# Designing a minibinder against PhnG

The surface this binder covered was a largely nonpolar patch where helices lay beside a strand and its adjoining loops. It belonged to PhnG, a phosphonate C-P lyase system protein from a Chloroflexota bacterium, and the sequence used may represent just one domain.

Target sequence: MRDSVTGILSRSPSTTVCALAAQALSMVSDPSVVVLSGPKVAMVQLRIQESVADTVFNGGEVLVTETRLELNGVFGFGMVIGDQPEYATALAVLDALGRIDGPHRAYMTDAVADLARALTTKHQREFAASNSTKVAFDTF

Starting binder, 66 residues: SEKRAVVFEFKGVTYLLFYYYDEEEDKLRFFLLFAIKNGKGVIVRNYDEIDDPEFIEAAEKAIEEN

Modelled complex:
Amino acid sequence: MRDSVTGILSRSPSTTVCALAAQALSMVSDPSVVVLSGPKVAMVQLRIQESVADTVFNGGEVLVTETRLELNGVFGFGMVIGDQPEYATALAVLDALGRIDGPHRAYMTDAVADLARALTTKHQREFAASNSTKVAFDTF
Amino acid sequence: SEKRAVVFEFKGVTYLLFYYYDEEEDKLRFFLLFAIKNGKGVIVRNYDEIDDPEFIEAAEKAIEEN
């Protein structure tokens, strides 16, 4: 299964993604960053639809952090679970950079590929480590 | 005022700094700071307690050039 760039970034370590954003932005000539909104923490209500009763009820509330910005007039949006203002903001920077031409594009492509490989390796280790639990789950 | 960001290098470390001008206090304020050290990211959480004048000067210079 192929993961999106956003999916890879939002599942990678936050410090790594922040470093990626800083490095990529350093490669842009005359960068102009204007934060339009946030970083801000909000509670998002989870809605669960019961298949038997076909009803929606509150399944809980999740803390998220989101940031909206413009980089050289290009919109960027970042959102993560938890109180993570740096991570949400780094994701917003990278989202905008993904739509801007420049030398940062090759860097970002390579960095995301490295992160995708790291996520695959981590997934394989976690699968091996939890094999007994995984087998019990899969048989239900 | 308007929240903005700059990228600058200080003592071999690349920083991404988010800032705004607090008009009520007539003061520049930082609210996010990322650093890249040896190819790894570090989130700087005590940026409002930074009192290194050389760092502050580098940051202010980068802001003026933005």

On the target, one helical stretch supplied Cys18, Ala22, Leu25 and Ser26, and another supplied Pro85, Glu86 and Thr89. Val33 and Val35 lay on the strand, with Pro39 in a loop beyond. The binder met these mostly with hydrophobic side chains from its own strands.

All structures and binding changes here were computed from predicted interfaces, not measured. Each variant was made from the best design up to that point, which I call the working design.

## 1. Variant R4V

The model said R4V weakened the interface with the target. Arg4, on the binder's first strand, had only brushed target Ser32, Val33 and Val34, yet with valine there the binder could not be placed reliably. Valine generally suits strands, and such faint contacts did not explain the loss. The starting sequence remained the working design.

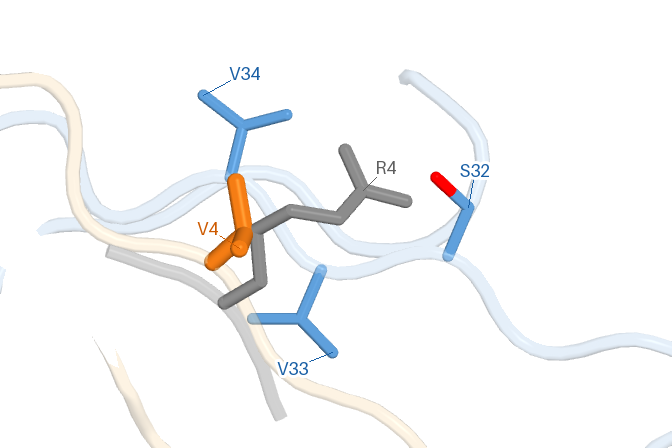
R4V near target Ser32, Val33 and Val34, with the old side chain in gray, the new one in orange and target residues in blue. Here and below, any dashes link polar atoms that lie close in one sampled model; a bond that most other predictions lack is treated as absent in the text.

## 2. Variant I43A

Relative to the working design, I43A made a far better predicted binder. Ile43, on the binder's fourth strand, had rested against target Cys18 and Glu86, while alanine kept only the Glu86 contact. Since removing bulk helped, my inference is that the branched isoleucine had crowded the target's helices and a methyl group let the surfaces settle together. I43A was carried forward.

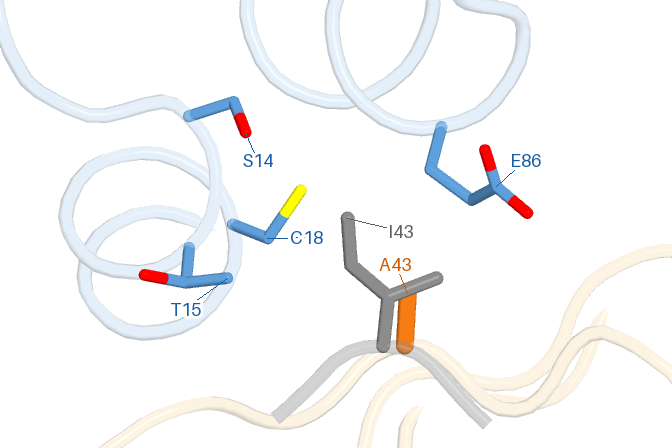
I43A with target Ser14, Thr15, Cys18 and Glu86.

## 3. Variant A5L, L16I, F18D

For A5L, L16I and F18D together, the computed verdict was strongly detrimental. On the binder's first strand, Ala5 had touched target Val33 and shared a backbone hydrogen bond with it. On the second, Leu16 had covered target Ala22 and Leu25, and Phe18 had covered Val35 and Thr89.

The variant had no dependable binding position and was dropped. Burying aspartate where an aromatic ring had been would be costly, but the larger Leu5 or the beta-branched Ile16 could also have contributed.

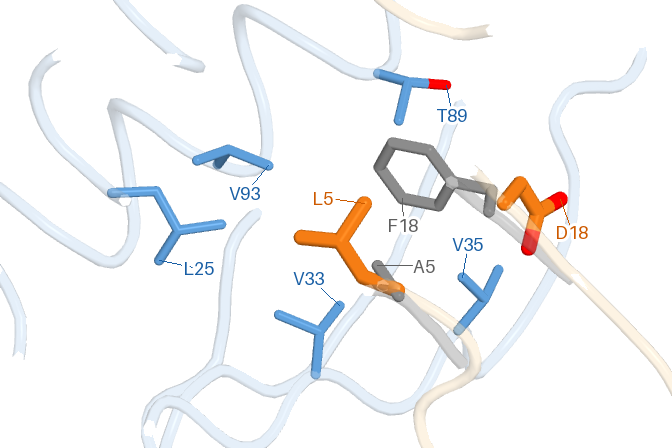
F18D and A5L, with the variant overlaid on the earlier pose, beside target Leu25, Val33, Val35, Thr89 and Val93.

## 4. Variant K3Y, F31Y, I36F

The model predicted that K3Y, F31Y and I36F strengthened the interface. Lys3, in the binder's opening loop, had contacted target Val35 and hydrogen-bonded to its backbone, whereas Tyr3 lay against Pro39. On the third strand, Tyr31 kept the Pro39 contact of Phe31 and added Pro85. Phe36 met target Ala22 and Gln23, as isoleucine had.

The pose also shifted. Binder Val7 moved from target Leu25 and Ser26 to Pro31 and Val33, binder Thr14 reached Ser26, and binder Glu2 left Val34. Aromatic rings stack well on prolines, which may explain some of the gain, though no mutation could be credited individually. All three joined the working design.

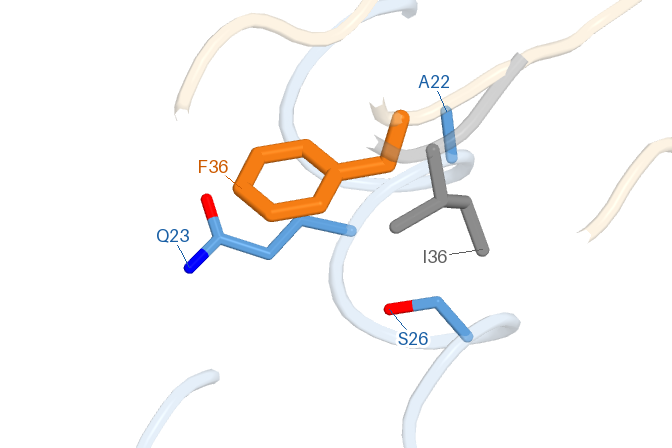
I36F, with the old binder overlaid on the new pose, beside target Ala22, Gln23 and Ser26.

## 5. Variant L32V

Compared with the working design, L32V was expected to bind much more poorly. Leu32, on the binder's third strand, had spanned target Pro85 and Glu86, but valine reached only Glu86. The shorter side chain, branching closer to the backbone, probably fitted this helix less closely. Leucine stayed.

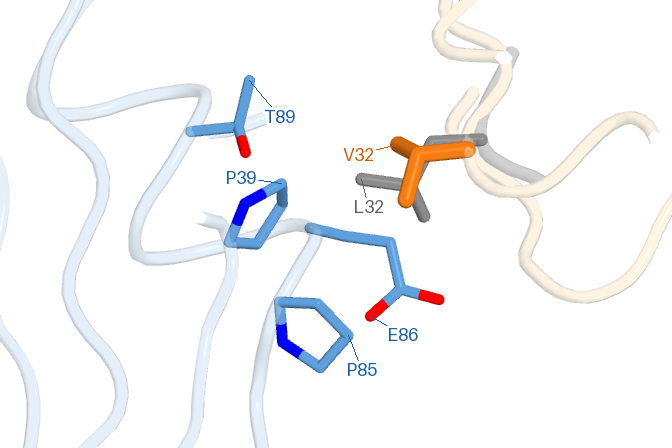
L32V with target Pro39, Pro85, Glu86 and Thr89.

## 6. Variant Y31V

Y31V came out of the calculation as highly detrimental. The ring of binder Tyr31 had bridged target Pro39 and Pro85, and with valine the model found no convincing complex. Phenylalanine had also reached Pro39, so the likely requirement was a broad, flat side chain, which valine could not supply. Tyrosine was retained.

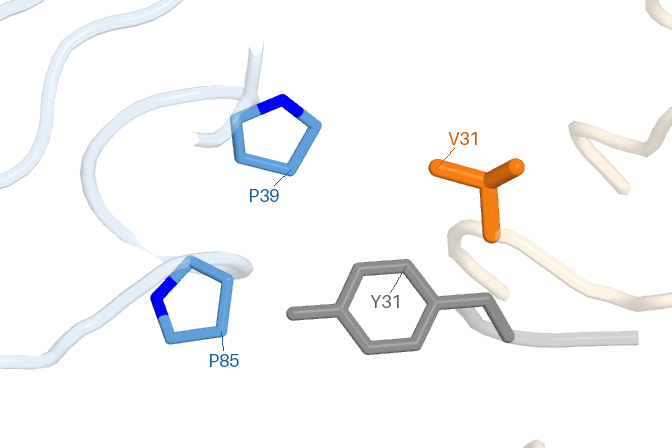
Y31V with target Pro39 and Pro85.

## 7. Variant F36M

According to the model, F36M greatly weakened the interface. Binder Phe36 had lain over target Ala22 and Gln23, while methionine touched Ser26 instead and the pose shifted. Binder Val7 lost target Val33, Thr14 lost Ser26, and Phe34 lost Glu86.

Methionine is hydrophobic but more flexible than either phenylalanine or the original isoleucine, so it may have braced the binder less well against the helix. The working design kept Phe36.

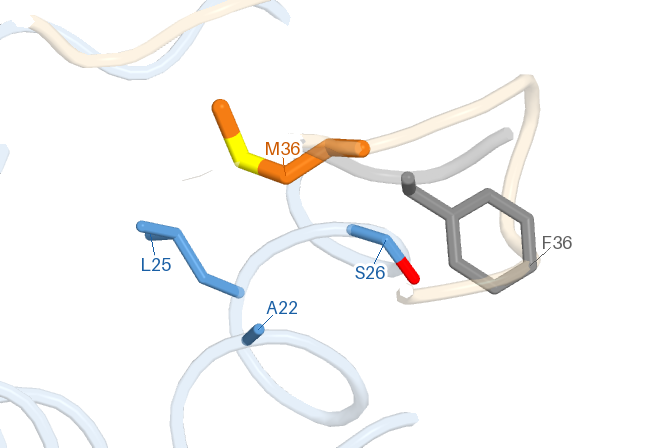
F36M, with the old binder overlaid on the new pose, beside target Ala22, Leu25 and Ser26.

## 8. Variant R45Y

Against the working design, R45Y gave a far poorer predicted binder. Arg45, in a binder loop, had formed a salt bridge with target Glu86, hydrogen-bonded to the backbone of Asp83 and leaned on Pro85. With tyrosine, no trustworthy pose emerged. A ring could in principle cover the proline, but it offered no positive charge for the glutamate, which was plausibly the greater need. The mutation was discarded.

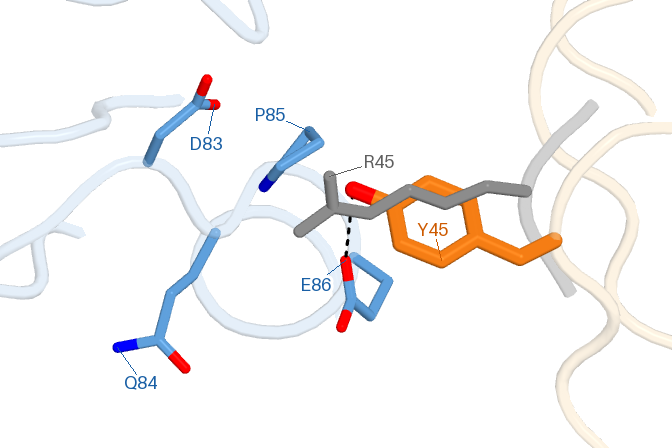
R45Y with target Asp83, Gln84, Pro85 and Glu86.

## 9. Variant R45Q

The predicted verdict on R45Q was severely detrimental. Glutamine can donate hydrogen bonds, but it is neutral and shorter than the binder arginine that had linked target Asp83, Pro85 and Glu86. The placement again became uncertain, suggesting that polarity alone could not replace charge and reach. Arg45 stayed.

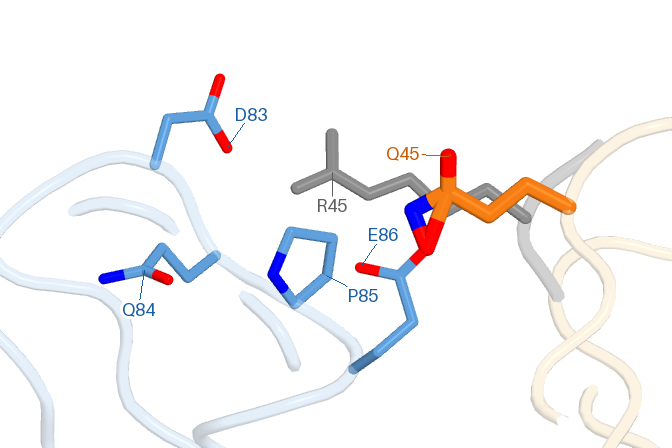
R45Q with target Asp83, Gln84, Pro85 and Glu86.

## 10. Variant V7I, F34K, R45Y

The model said V7I, F34K and R45Y together weakened the interface sharply. Binder Val7 had touched target Pro31 and Val33, while Phe34, on the third strand, had nestled among Cys18, Glu86, Thr89 and Ala90.

The variant adopted a different pose altogether. Ile7 met target Leu46, Ile48 and Phe57, with backbone hydrogen bonds to Arg47 and Gln49. Lys34 lay against target Phe140, and Tyr45 grazed Gly7, far from arginine's old partners. R45Y had already been damaging alone, so the effects of the other mutations remained unclear. None was kept.

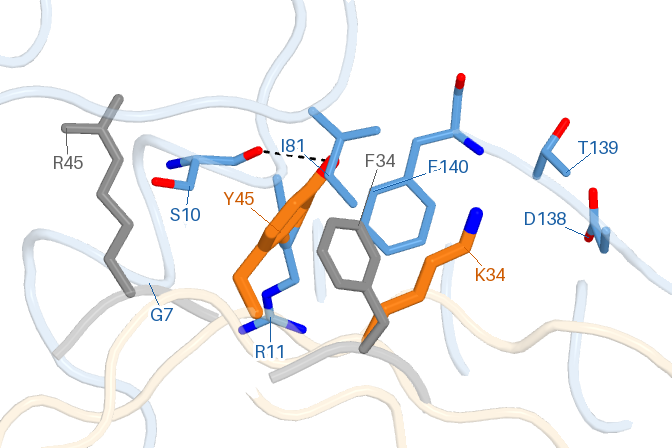
R45Y and F34K, with the old binder overlaid on the new pose, beside target Gly7, Ser10, Arg11, Ile81, Asp138, Thr139 and Phe140.

## 11. Variant F18H, L32E, F36L

Relative to the working design, F18H, L32E and F36L made a much poorer binder in the prediction. Binder Phe18 had contacted target Val35, Pro39 and Thr89, Leu32 had covered Pro85 and Glu86, and Phe36 had covered Ala22 and Gln23.

The model could not settle on a complex. Glu32 might have been repelled by target Glu86, histidine added polarity to a greasy spot, and Leu36 offered less surface than a ring. These effects could not be separated, and the set was dropped.

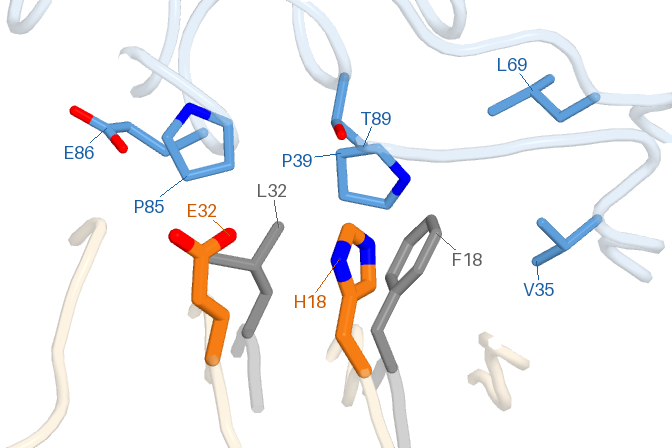
L32E and F18H, with the variant overlaid on the earlier pose, beside target Val35, Pro39, Leu69, Pro85, Glu86 and Thr89.

## 12. Variant Y31E, A35V, R45A

Evaluated together, Y31E, A35V and R45A were predicted to be very detrimental. The binder gave up the ring between target Pro39 and Pro85 and the arginine paired with Glu86, while Ala35, on its third strand, had only skimmed target Ala22. No reliable pose remained. Earlier substitutions at binder positions 31 and 45 made those the likelier causes, leaving A35V unresolved. The working design was unchanged.

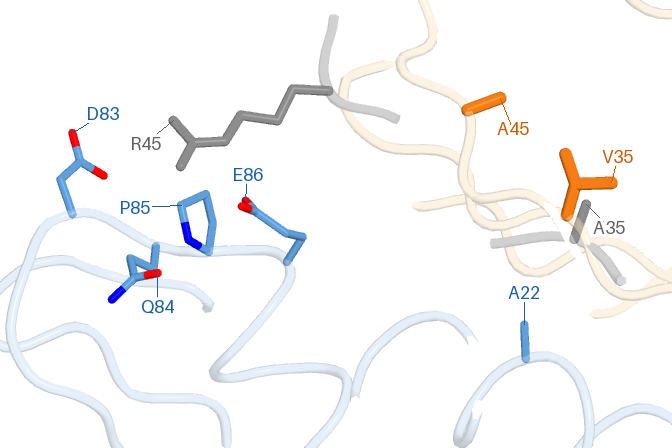
R45A and A35V, with the variant overlaid on the earlier pose, beside target Ala22, Asp83, Gln84, Pro85 and Glu86.

## 13. Variant S1Y, R4D, L32F

In the model, S1Y, R4D and L32F substantially weakened the interface. Ser1, at the binder's tip, had touched target Ser37 and hydrogen-bonded to the Gly38 backbone, whereas Tyr1 found no lasting partner. Asp4 brushed target Val35, just as arginine had. Phe32 added target Pro39 and Thr89 to leucine's contacts, but binder Arg45 lost its hydrogen bond to the Asp83 backbone.

The wider contact at position 32 thus did not rescue the variant. That ring may have disturbed its surroundings, although either of the other mutations could have been responsible. All were set aside.

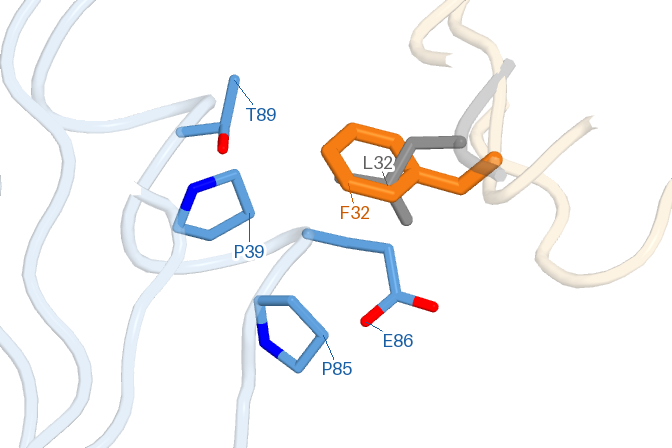
L32F with target Pro39, Pro85, Glu86 and Thr89.

## 14. Variant R45A

Next to the working design, R45A was modelled as a far poorer binder. Alanine could reproduce neither the salt bridge to target Glu86 nor the hydrogen bond to Asp83, and the pose was left undetermined. Because so small a residue was unlikely to clash, this pointed to the loss of arginine's own interactions, as with tyrosine and glutamine. Arginine was retained.

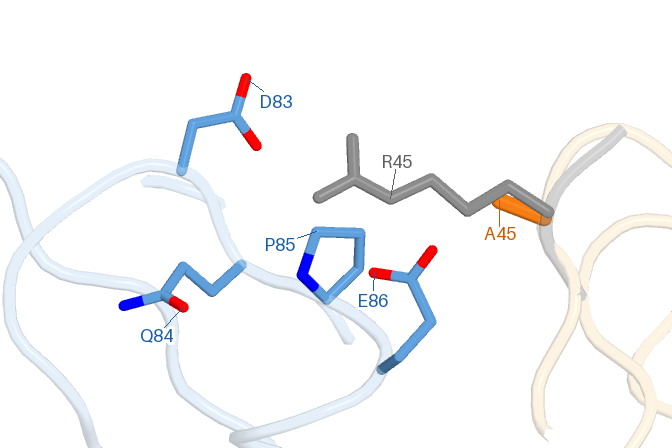
R45A with target Asp83, Gln84, Pro85 and Glu86.

## 15. Variant A5L, A35N, G41I

The computed verdict on A5L, A35N and G41I was heavily detrimental. Binder Ala5 had sat against target Val33, Ala35 had lightly touched Ala22, and Gly41, on the fourth strand, had just reached Ala19 and Ala22. The enlarged side chains left no credible placement, perhaps because they held the surfaces apart. Both variants containing A5L fared badly, but it was never tested alone. The small residues stayed.

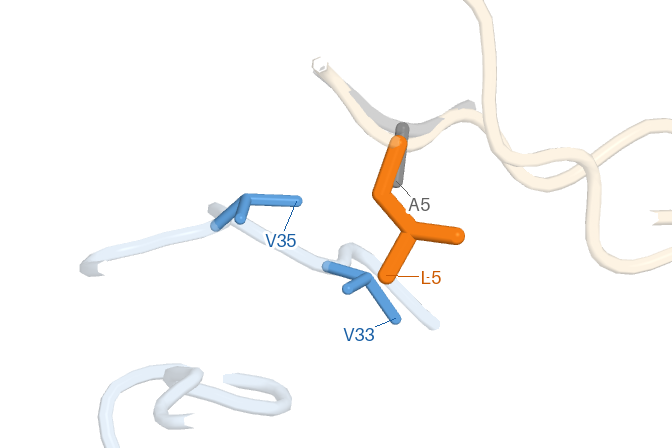
A5L, with the variant overlaid on the earlier pose, beside target Val33 and Val35.

## 16. Variant V7N

The model predicted that V7N strengthened the interface. Val7, on the binder's first strand, had made nonpolar contact with target Pro31 and Val33, while asparagine hydrogen-bonded to the Pro31 backbone. An amide suits an exposed loop carbonyl, which may account for the gain.

The pose shifted too. Binder Tyr3 gained target Gly38, Tyr31 gained Thr89, and Phe18 traded Val35 for Val33, while Thr14 left Ser26 and Leu16 left Leu25. This rearrangement may also have contributed. V7N was carried forward.

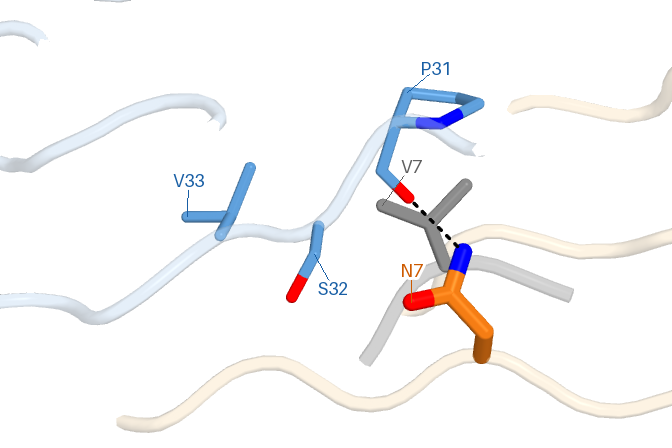
V7N with target Pro31, Ser32 and Val33.

## What the predictions favored for this target

The best design overall combined K3Y, V7N, F31Y, I36F and I43A. It was predicted to bind far better than the starting sequence, with a confidently modelled interface.

Final binder: SEYRAVNFEFKGVTYLLFYYYDEEEDKLRFYLLFAFKNGKGVAVRNYDEIDDPEFIEAAEKAIEEN

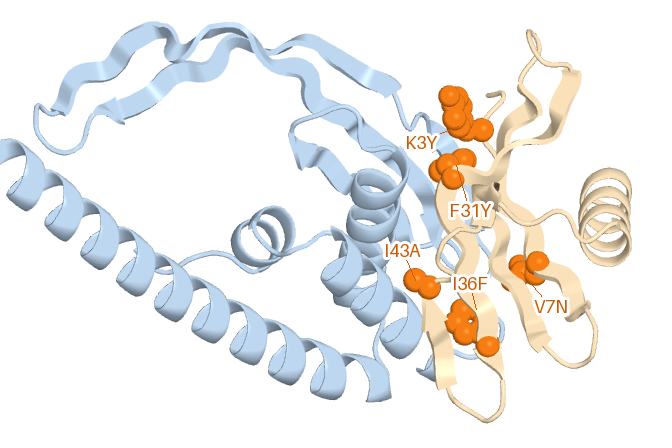
The whole final complex, with the target in pale blue, the binder in pale orange and side chains that differ from the start as orange spheres.

The predictions favored a hydrophobic strand face with well-matched shapes. Its best-supported positions were an aromatic residue at binder position 31, between target Pro39 and Pro85, leucine at 32 against the Glu86 helix, and phenylalanine at 36, which ended up over Leu25 and Ser26. Binder Leu16 and Phe18 covered target Val33, Phe34 covered Ala21, Ala22 and Leu25, and Tyr3 lay on Gly38 and Pro39, though these were only ever changed in combinations.

Among polar groups, the model favored arginine at binder position 45 to pair with target Glu86, and asparagine at 7 for the Pro31 backbone. It preferred alanine to isoleucine at 43, next to target Cys18. More tentatively, it favored small residues at Ala5 and at Gly41, whose backbone hydrogen-bonded to target Gln23 in the final complex.

The changes to avoid, on these predictions, were replacing Arg45, putting valine at binder position 4, 31 or 32, and swapping Phe36 for methionine. Adding charge to the hydrophobic face also looked unfavorable, although that evidence came only from combined mutations.